A nanobody and its variants against human MPRIP

The starting design is a nanobody of 124 residues that sits against a set of strands and adjoining loops in human myosin phosphatase Rho-interacting protein (MPRIP). All structures and binding outcomes here are predictions from modeled complexes, not measurements.

Target sequence: KPIYGGWLLLAPDGTDFDNPVHRSRKWQRRFFILYEHGLLRYALDEMPTTLPQGTINMNQCTDVVDGEGRTGQKFSLCILTPEKEHFIRAETKEIVSGWLEMLMVYPR

Starting nanobody: EVQLVESGGGLVQPGGSLRLSCAASGFDFSRWTMAWYRQAPGKGRELVARIWSSGSTYYADSVKGRFTISRDNAKNTLYLQMNSLRPEDTAVYYCAAKMYTGRLDYTEDAYDYWGQGTLVTVSS

Predicted complex (target, then binder):
């Protein structure tokens, strides 16, 4: 069951913000849906039936932290999992704060 | 300020065609779900067609095959092409907009913004 959602910008997979070539990559606009079972999926539009571009298993998440230091972007978060780091960015402080509240329940 | 302004309504004979437009301003049109609703005299407002931000569509059974909803995100404009018009299509047609954000409820049918409507009369 979806419980939270909205449009966010997602850094391309494998982005290394210490690599200048990677810093020029365009962030991807994706519609994120958080399901009550801890699946965070993102897709190209707001329909829940749209084939997802990818997923993040929040049940494996080790931390959710402010992303500005790593990304250079305001209103960004870093979602840490054992496999990789995910970087998302909102348009306003209110939007990113709402997401942080929803996502902070998962890290151990 | 968010504004939705419909145009293109008028009097048309049965079997005829009209194209409605809805000019949107004051928000990022490309991220919003858009819809056309209509309200016939003495009736409640009903969904005619919906278009998601990707261009995917939904149509009420009563108009499927005759009406086509489309959007031009570059012009911030929503369209409804109405073909094979019938007297029962007579109604005020409304443009509506919704952005899904925060707590999600896909069964909810409340739209955030509405236009003032444009009258379509189908009569011989």
């Amino acid at each position: 069951k979806p419980i939270y959602g909205g449009w966010l910008l997602l850094a391309p997979d494998g982005t290394d913000f210490d690599n200048p070539v990677h810093r020029s990559r365009k962030w991807q606009r994706r519609f994120f849906i958080l399901y009550e079972h801890g699946l965070l999926r993102y897709a190209l539009d707001e329909m829940p039936t749209t084939l997802p571009q990818g997923t993040i298993n929040m049940n494996q998440c080790t931390d959710v932290v402010d992303g500005e230091g790593r990304t250079g972007q305001k209103f960004s978060l870093c979602i840490l999992t054992p496999e990789k780091e995910h970087f998302i960015r909102a348009e306003t402080k209110e939007i990113v704060s709402g997401w942080l509240e929803m996502l902070m329940v998962y890290p151990r | 300020e968010v504004q939705l302004v419909e145009s293109g309504g008028g009097l048309v004979q049965p079997g005829g065609s009209l194209r409605l437009s809805c000019a949107a301003s004051g928000f990022d049109f490309s991220r919003w779900t858009m819809a056309w609703y209509r309200q016939a005299p003495g009736k409640g407002r009903e969904l005619v067609a919906r278009i998601w931000s990707s261009g995917s569509t939904y149509y009420a059974d009563s108009v499927k095959g005759r009406f086509t909803i489309s959007r031009d995100n570059a012009k911030n404009t929503l369209y409804l092409q109405m073909n094979s018009l019938r007297p029962e299509d007579t109604a005020v047609y409304y443009c509506a907009a919704k952005m899904y954000t925060g707590r999600l409820d896909y069964t909810e049918d409340a739209y955030d913004y509405w236009g003032q409507g444009t009258l379509v009369t189908v009569s011989s």

Residues are numbered sequentially along each chain, not by an antibody scheme. In CDR1, the first binding loop, Arg31 lies against the target's Trp7 and Arg29 and forms a salt bridge with its Glu91, while Thr33 hydrogen bonds to target Glu46. In CDR2, Trp52 covers the target's Glu46 and Met47, and Ser53 and Ser54 hydrogen bond to its Glu46 and Asp45, respectively. CDR3 lays Met99, Tyr100, Leu104 and Tyr106 across the strands and nearby loops, and its Gly102 pairs with the backbone of target Gly5. Each variant is made from the best design so far, called the template, and compared with it.

The model estimates that T33H greatly diminishes binding. The binder's Thr33 hydrogen bonds to target Glu46, whereas the histidine variant has no reliable placement on the target. An imidazole ring probably cannot reproduce the geometry of the short threonine side chain. The starting design remains the template.

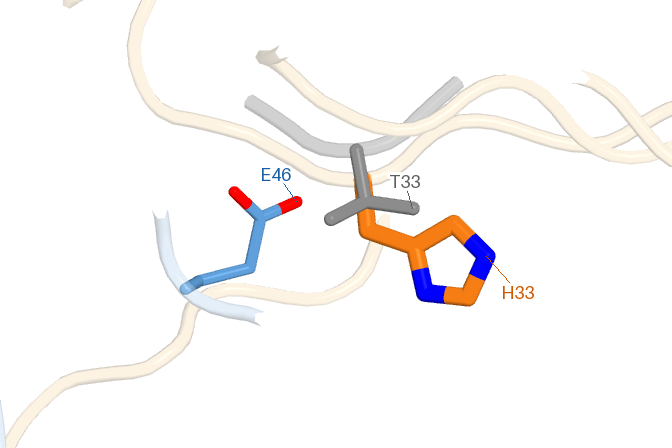
T33H is shown with target Glu46, with the old side chain in gray, the new one in orange and the target in blue. Only one of the repeated predictions is pictured each time, with dashes for its possible hydrogen bonds; the text goes by what most predictions agree on, which may be fewer bonds.

S54N: a far worse binder in the prediction. The binder's Ser54 rests against target Asp45 and hydrogen bonds to it, but with asparagine the complex is too uncertain to describe. Asparagine can also donate hydrogen bonds, so the difficulty may be its greater size so close to the target loop. The replacement is dropped.

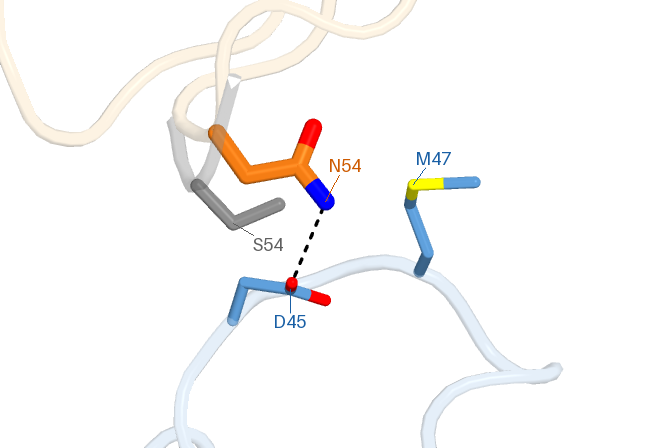
S54N is shown with target Asp45 and Met47.

Consider T33N, which is predicted to worsen binding sharply. An amide takes the place of the hydroxyl that bonds to target Glu46, and no dependable binding geometry emerges. Together with the histidine result, this suggests that polarity alone is insufficient and that threonine's reach or branched shape matters. Thr33 stays.

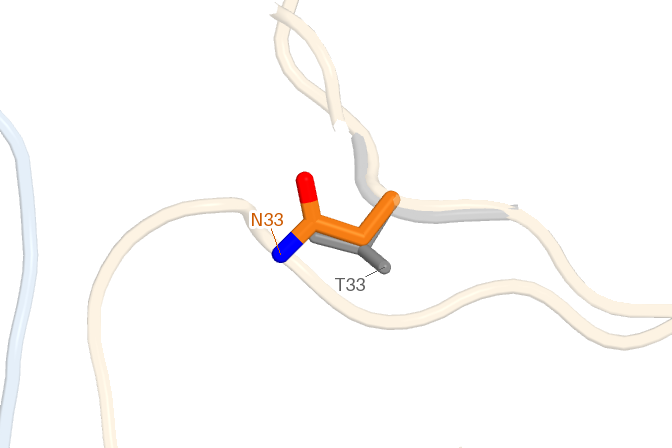
T33N is shown with the old binder laid onto the new pose.

The next replacement is W32N, and the computed verdict is a large loss. The binder's Trp32 only grazes target Glu46, yet the asparagine variant cannot be placed with confidence. Direct contacts do not explain this. The aromatic ring may support the shape of CDR1, positioning its neighbors Arg31 and Thr33. The template is unchanged.

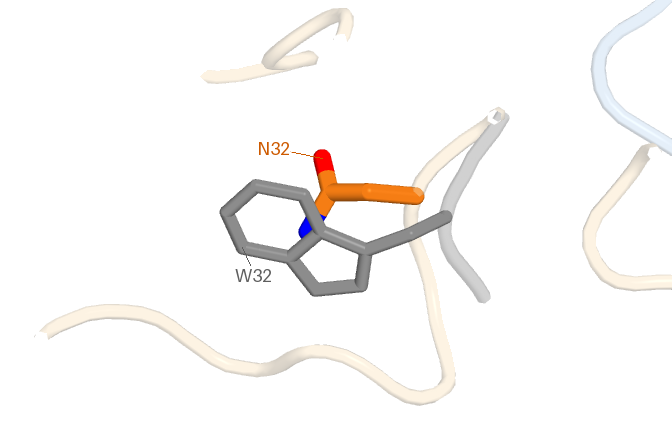
W32N is shown in close-up.

W32Y strengthens predicted binding to the target. Tyrosine, like tryptophan, makes only glancing contact with target Glu46, so no new interaction accounts for the gain. Both results at this position fit the idea that the loop needs an aromatic residue and accommodates the smaller ring more easily. This variant becomes the template.

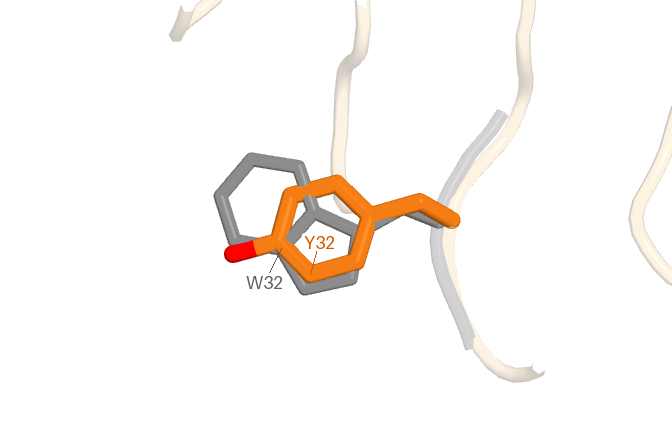
W32Y is shown in close-up.

The model estimates that L104I leaves binding about the same. In the template, Leu104 lies against the target's Tyr4, Gly5, Phe31 and Ile33. Isoleucine keeps the first two, gives up the others and reaches target Pro2. Elsewhere, the binder's Trp52, Arg103 and Tyr106 gain contact with the target's Pro48, Tyr4 and Ile33, respectively, while binder Arg31 loses its packing against target Arg29. This largely hydrophobic patch seems to accept either isomer, with gains and losses in rough balance. The template keeps leucine.

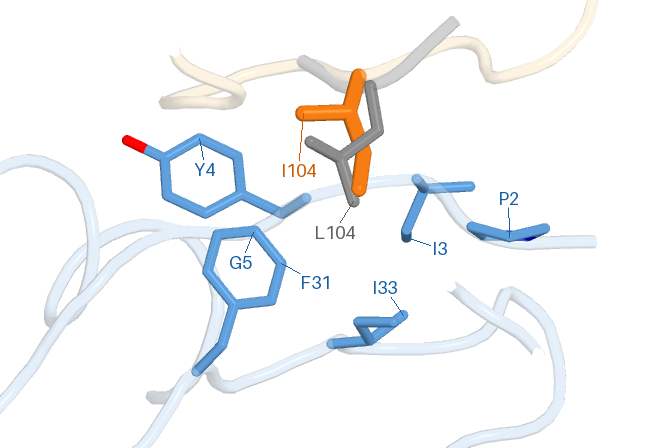
L104I is shown with target Pro2, Ile3, Tyr4, Gly5, Phe31 and Ile33.

M99L with L104I: a better binder, by prediction. The binder's Met99 rests on target Trp7, which Leu99 hardly reaches. Ile104 exchanges target Phe31 for Pro2 while retaining Tyr4, Gly5 and Ile33. Binder Arg103 now meets the target's Tyr4 and Met102, and binder Tyr106 meets its Ile33. Since L104I alone is neutral, M99L appears to make the difference, either by itself or in cooperation with isoleucine. Its reduced contact does not explain the gain, which may come from how CDR3 settles as a whole. Both replacements enter the template.

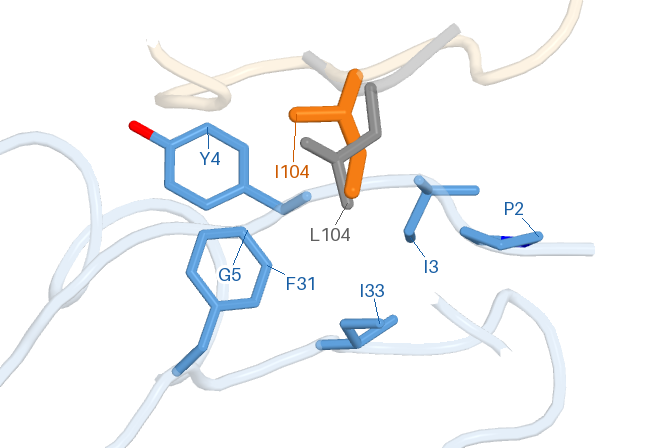
L104I is shown in the double variant, with target Pro2, Ile3, Tyr4, Gly5, Phe31 and Ile33.

Consider T33S with L99M, a pair expected to worsen binding severely. In the template, Thr33 bonds to target Glu46 through both backbone and side chain, and Leu99 brushes target Trp7. The variant has no trustworthy pose. Restoring Met99 alone would simply recreate the earlier L104I variant, which does form a defined complex, so the collapse points to T33S. Serine keeps the hydroxyl but lacks the methyl group, which may hold that hydroxyl in position. Neither replacement is kept.

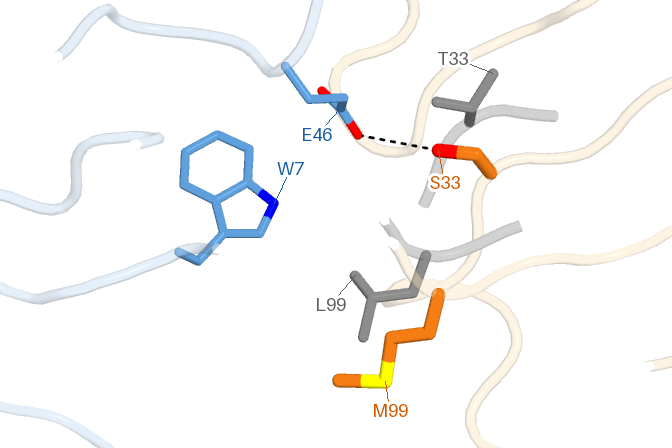
T33S and L99M are shown with target Trp7 and Glu46.

For G102M, the computed verdict is a large loss. The binder's Gly102 makes a backbone-to-backbone hydrogen bond with Gly5 in a target strand, and with methionine the model finds no convincing arrangement. Such a close approach of two main chains probably leaves little room for a side chain, and may require backbone angles that favor glycine. Gly102 is retained.

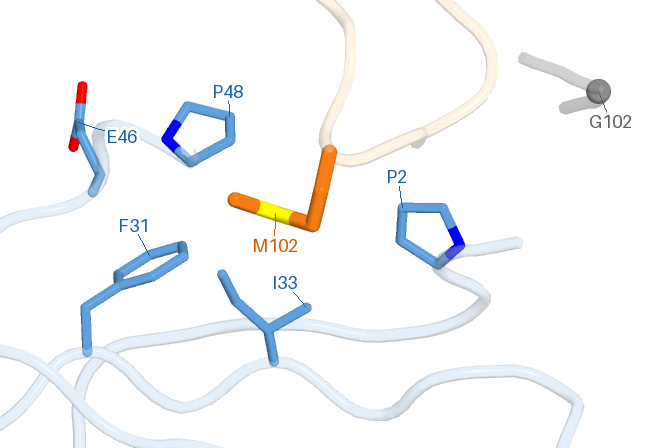
G102M is shown with the old binder laid onto the new pose, alongside target Pro2, Phe31, Ile33, Glu46 and Pro48.

T33E greatly weakens modeled binding to the target. Where binder Thr33 hydrogen bonds to target Glu46, the variant offers no contacts that can be trusted. In the template's geometry, glutamate would bring a longer, negatively charged side chain toward another carboxylate, so repulsion probably adds to the poor fit inferred for the other replacements here. The template stands.

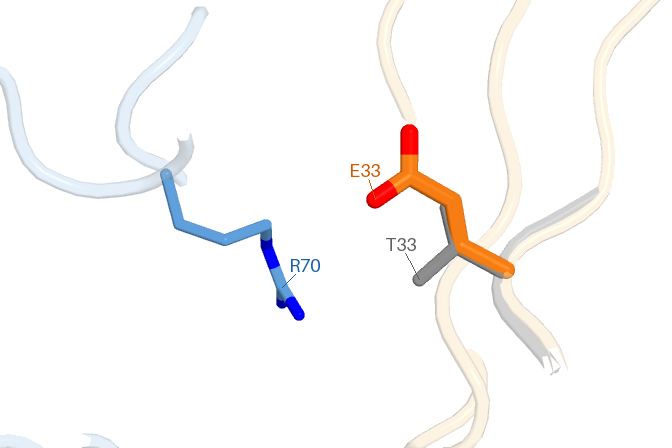
T33E is shown with the old binder laid onto the new pose, alongside target Arg70.

The model estimates that S54G boosts binding. Serine touches target Asp45 and bonds to it through its side chain, whereas glycine bonds to the same residue through its backbone. The gain comes even though binder Arg103 loses contact with target Met102. Glycine may let CDR2 turn more comfortably beside Asp45, a reading consistent with the loss predicted for the larger asparagine. Gly54 joins the template.

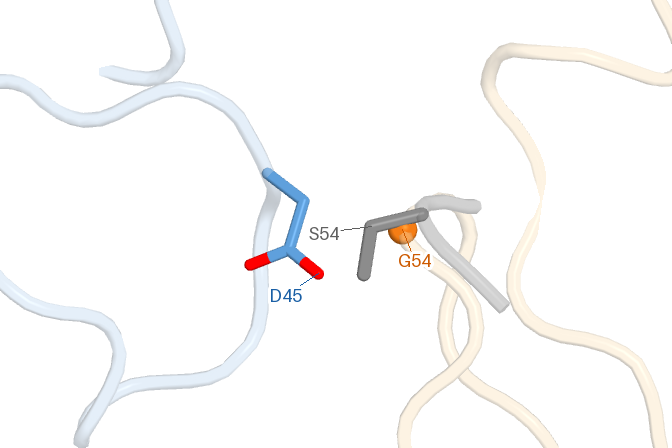
S54G is shown with target Asp45.

R103H: a much poorer binder in the model. The binder's Arg103 lies against target Tyr4, and the histidine variant cannot be reliably positioned. A long, flexible, positively charged side chain suits an aromatic partner, and the shorter, mostly neutral histidine may be unable to take over that role. Arg103 stays.

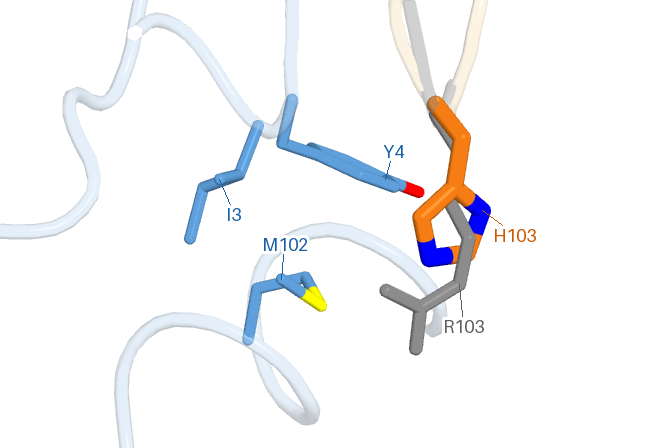
R103H is shown with target Ile3, Tyr4 and Met102.

Consider R31H with S53M, which together are predicted to worsen binding greatly. In the template, Arg31 makes a backbone hydrogen bond to target Trp7, lies against that residue and Arg29, and pairs with Glu91. Binder Ser53 bonds to target Glu46 through both backbone and hydroxyl. The variant yields no credible complex. Methionine removes a hydroxyl and adds bulk, while histidine probably forfeits the salt bridge, but the two effects cannot be separated. Both replacements are discarded.

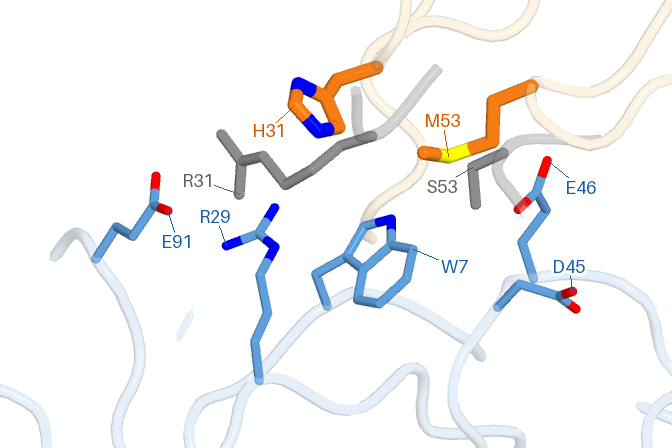
S53M and R31H are shown with target Trp7, Arg29, Asp45, Glu46 and Glu91.

For R31Y, the computed verdict is neutral. Tyrosine preserves the backbone bond to target Trp7 and the packing against Trp7 and Arg29. It loses the salt bridge with target Glu91, but also removes a positive charge from beside target Arg29. Elsewhere, binder Ser30 gains a backbone bond to that arginine, binder Arg103 regains target Met102, and binder Asp28 comes near the like charge of Glu91. These changes plausibly cancel, and the template keeps Arg31.

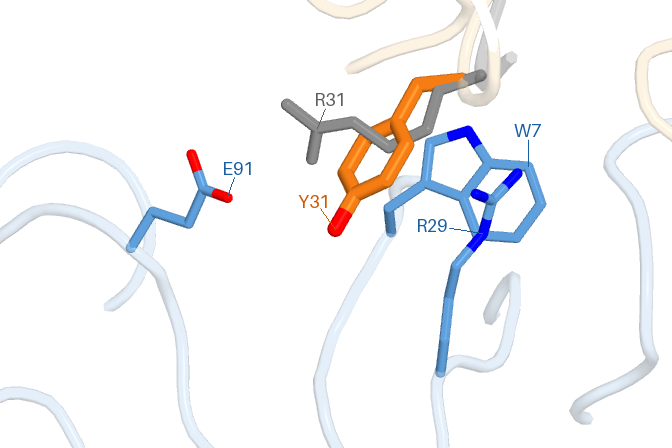
R31Y is shown with target Trp7, Arg29 and Glu91.

The best design overall carries W32Y, S54G, M99L and L104I. It is predicted to bind far better than the starting design, and its interface is modeled with confidence.

Final nanobody: EVQLVESGGGLVQPGGSLRLSCAASGFDFSRYTMAWYRQAPGKGRELVARIWSGGSTYYADSVKGRFTISRDNAKNTLYLQMNSLRPEDTAVYYCAAKLYTGRIDYTEDAYDYWGQGTLVTVSS

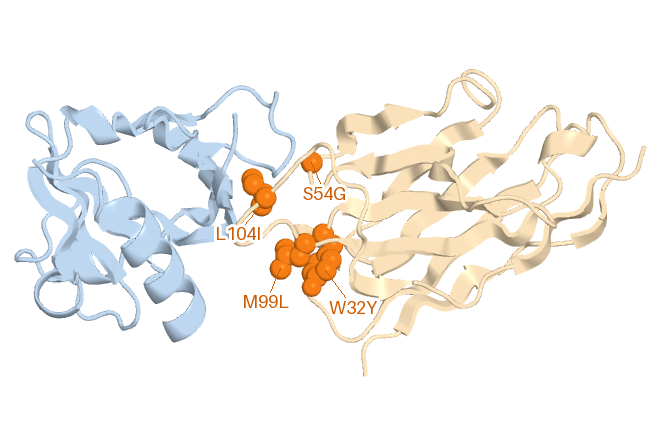
The whole final complex is shown with the target in pale blue, the binder in pale orange and the side chains that differ from the start as orange spheres.

The predictions favor a binder that meets the target's acidic Asp45 and Glu46 with small residues and well-placed hydrogen bonds. In the nanobody, this means Thr33 and Ser53 directed at Glu46 and the backbone of Gly54 directed at Asp45, with Trp52, Tyr100 and Tyr106 packed around the same target loop. Every variant that replaces Thr33 fares much worse, as does the one with asparagine at position 54.

Along the target's strands, the predictions favor glycine at binder position 102 for backbone pairing, arginine at 103 against target Tyr4, and a branched hydrophobic residue at 104, with Leu99 and Ile104 the best combination tried. Methionine at 102 and histidine at 103 are best avoided. Binder position 31 accepts arginine or tyrosine, which suggests that contact with target Trp7 and Arg29 can suffice without the salt bridge. Position 32 scarcely meets the target, yet it favors an aromatic ring, preferably tyrosine, over the small polar asparagine.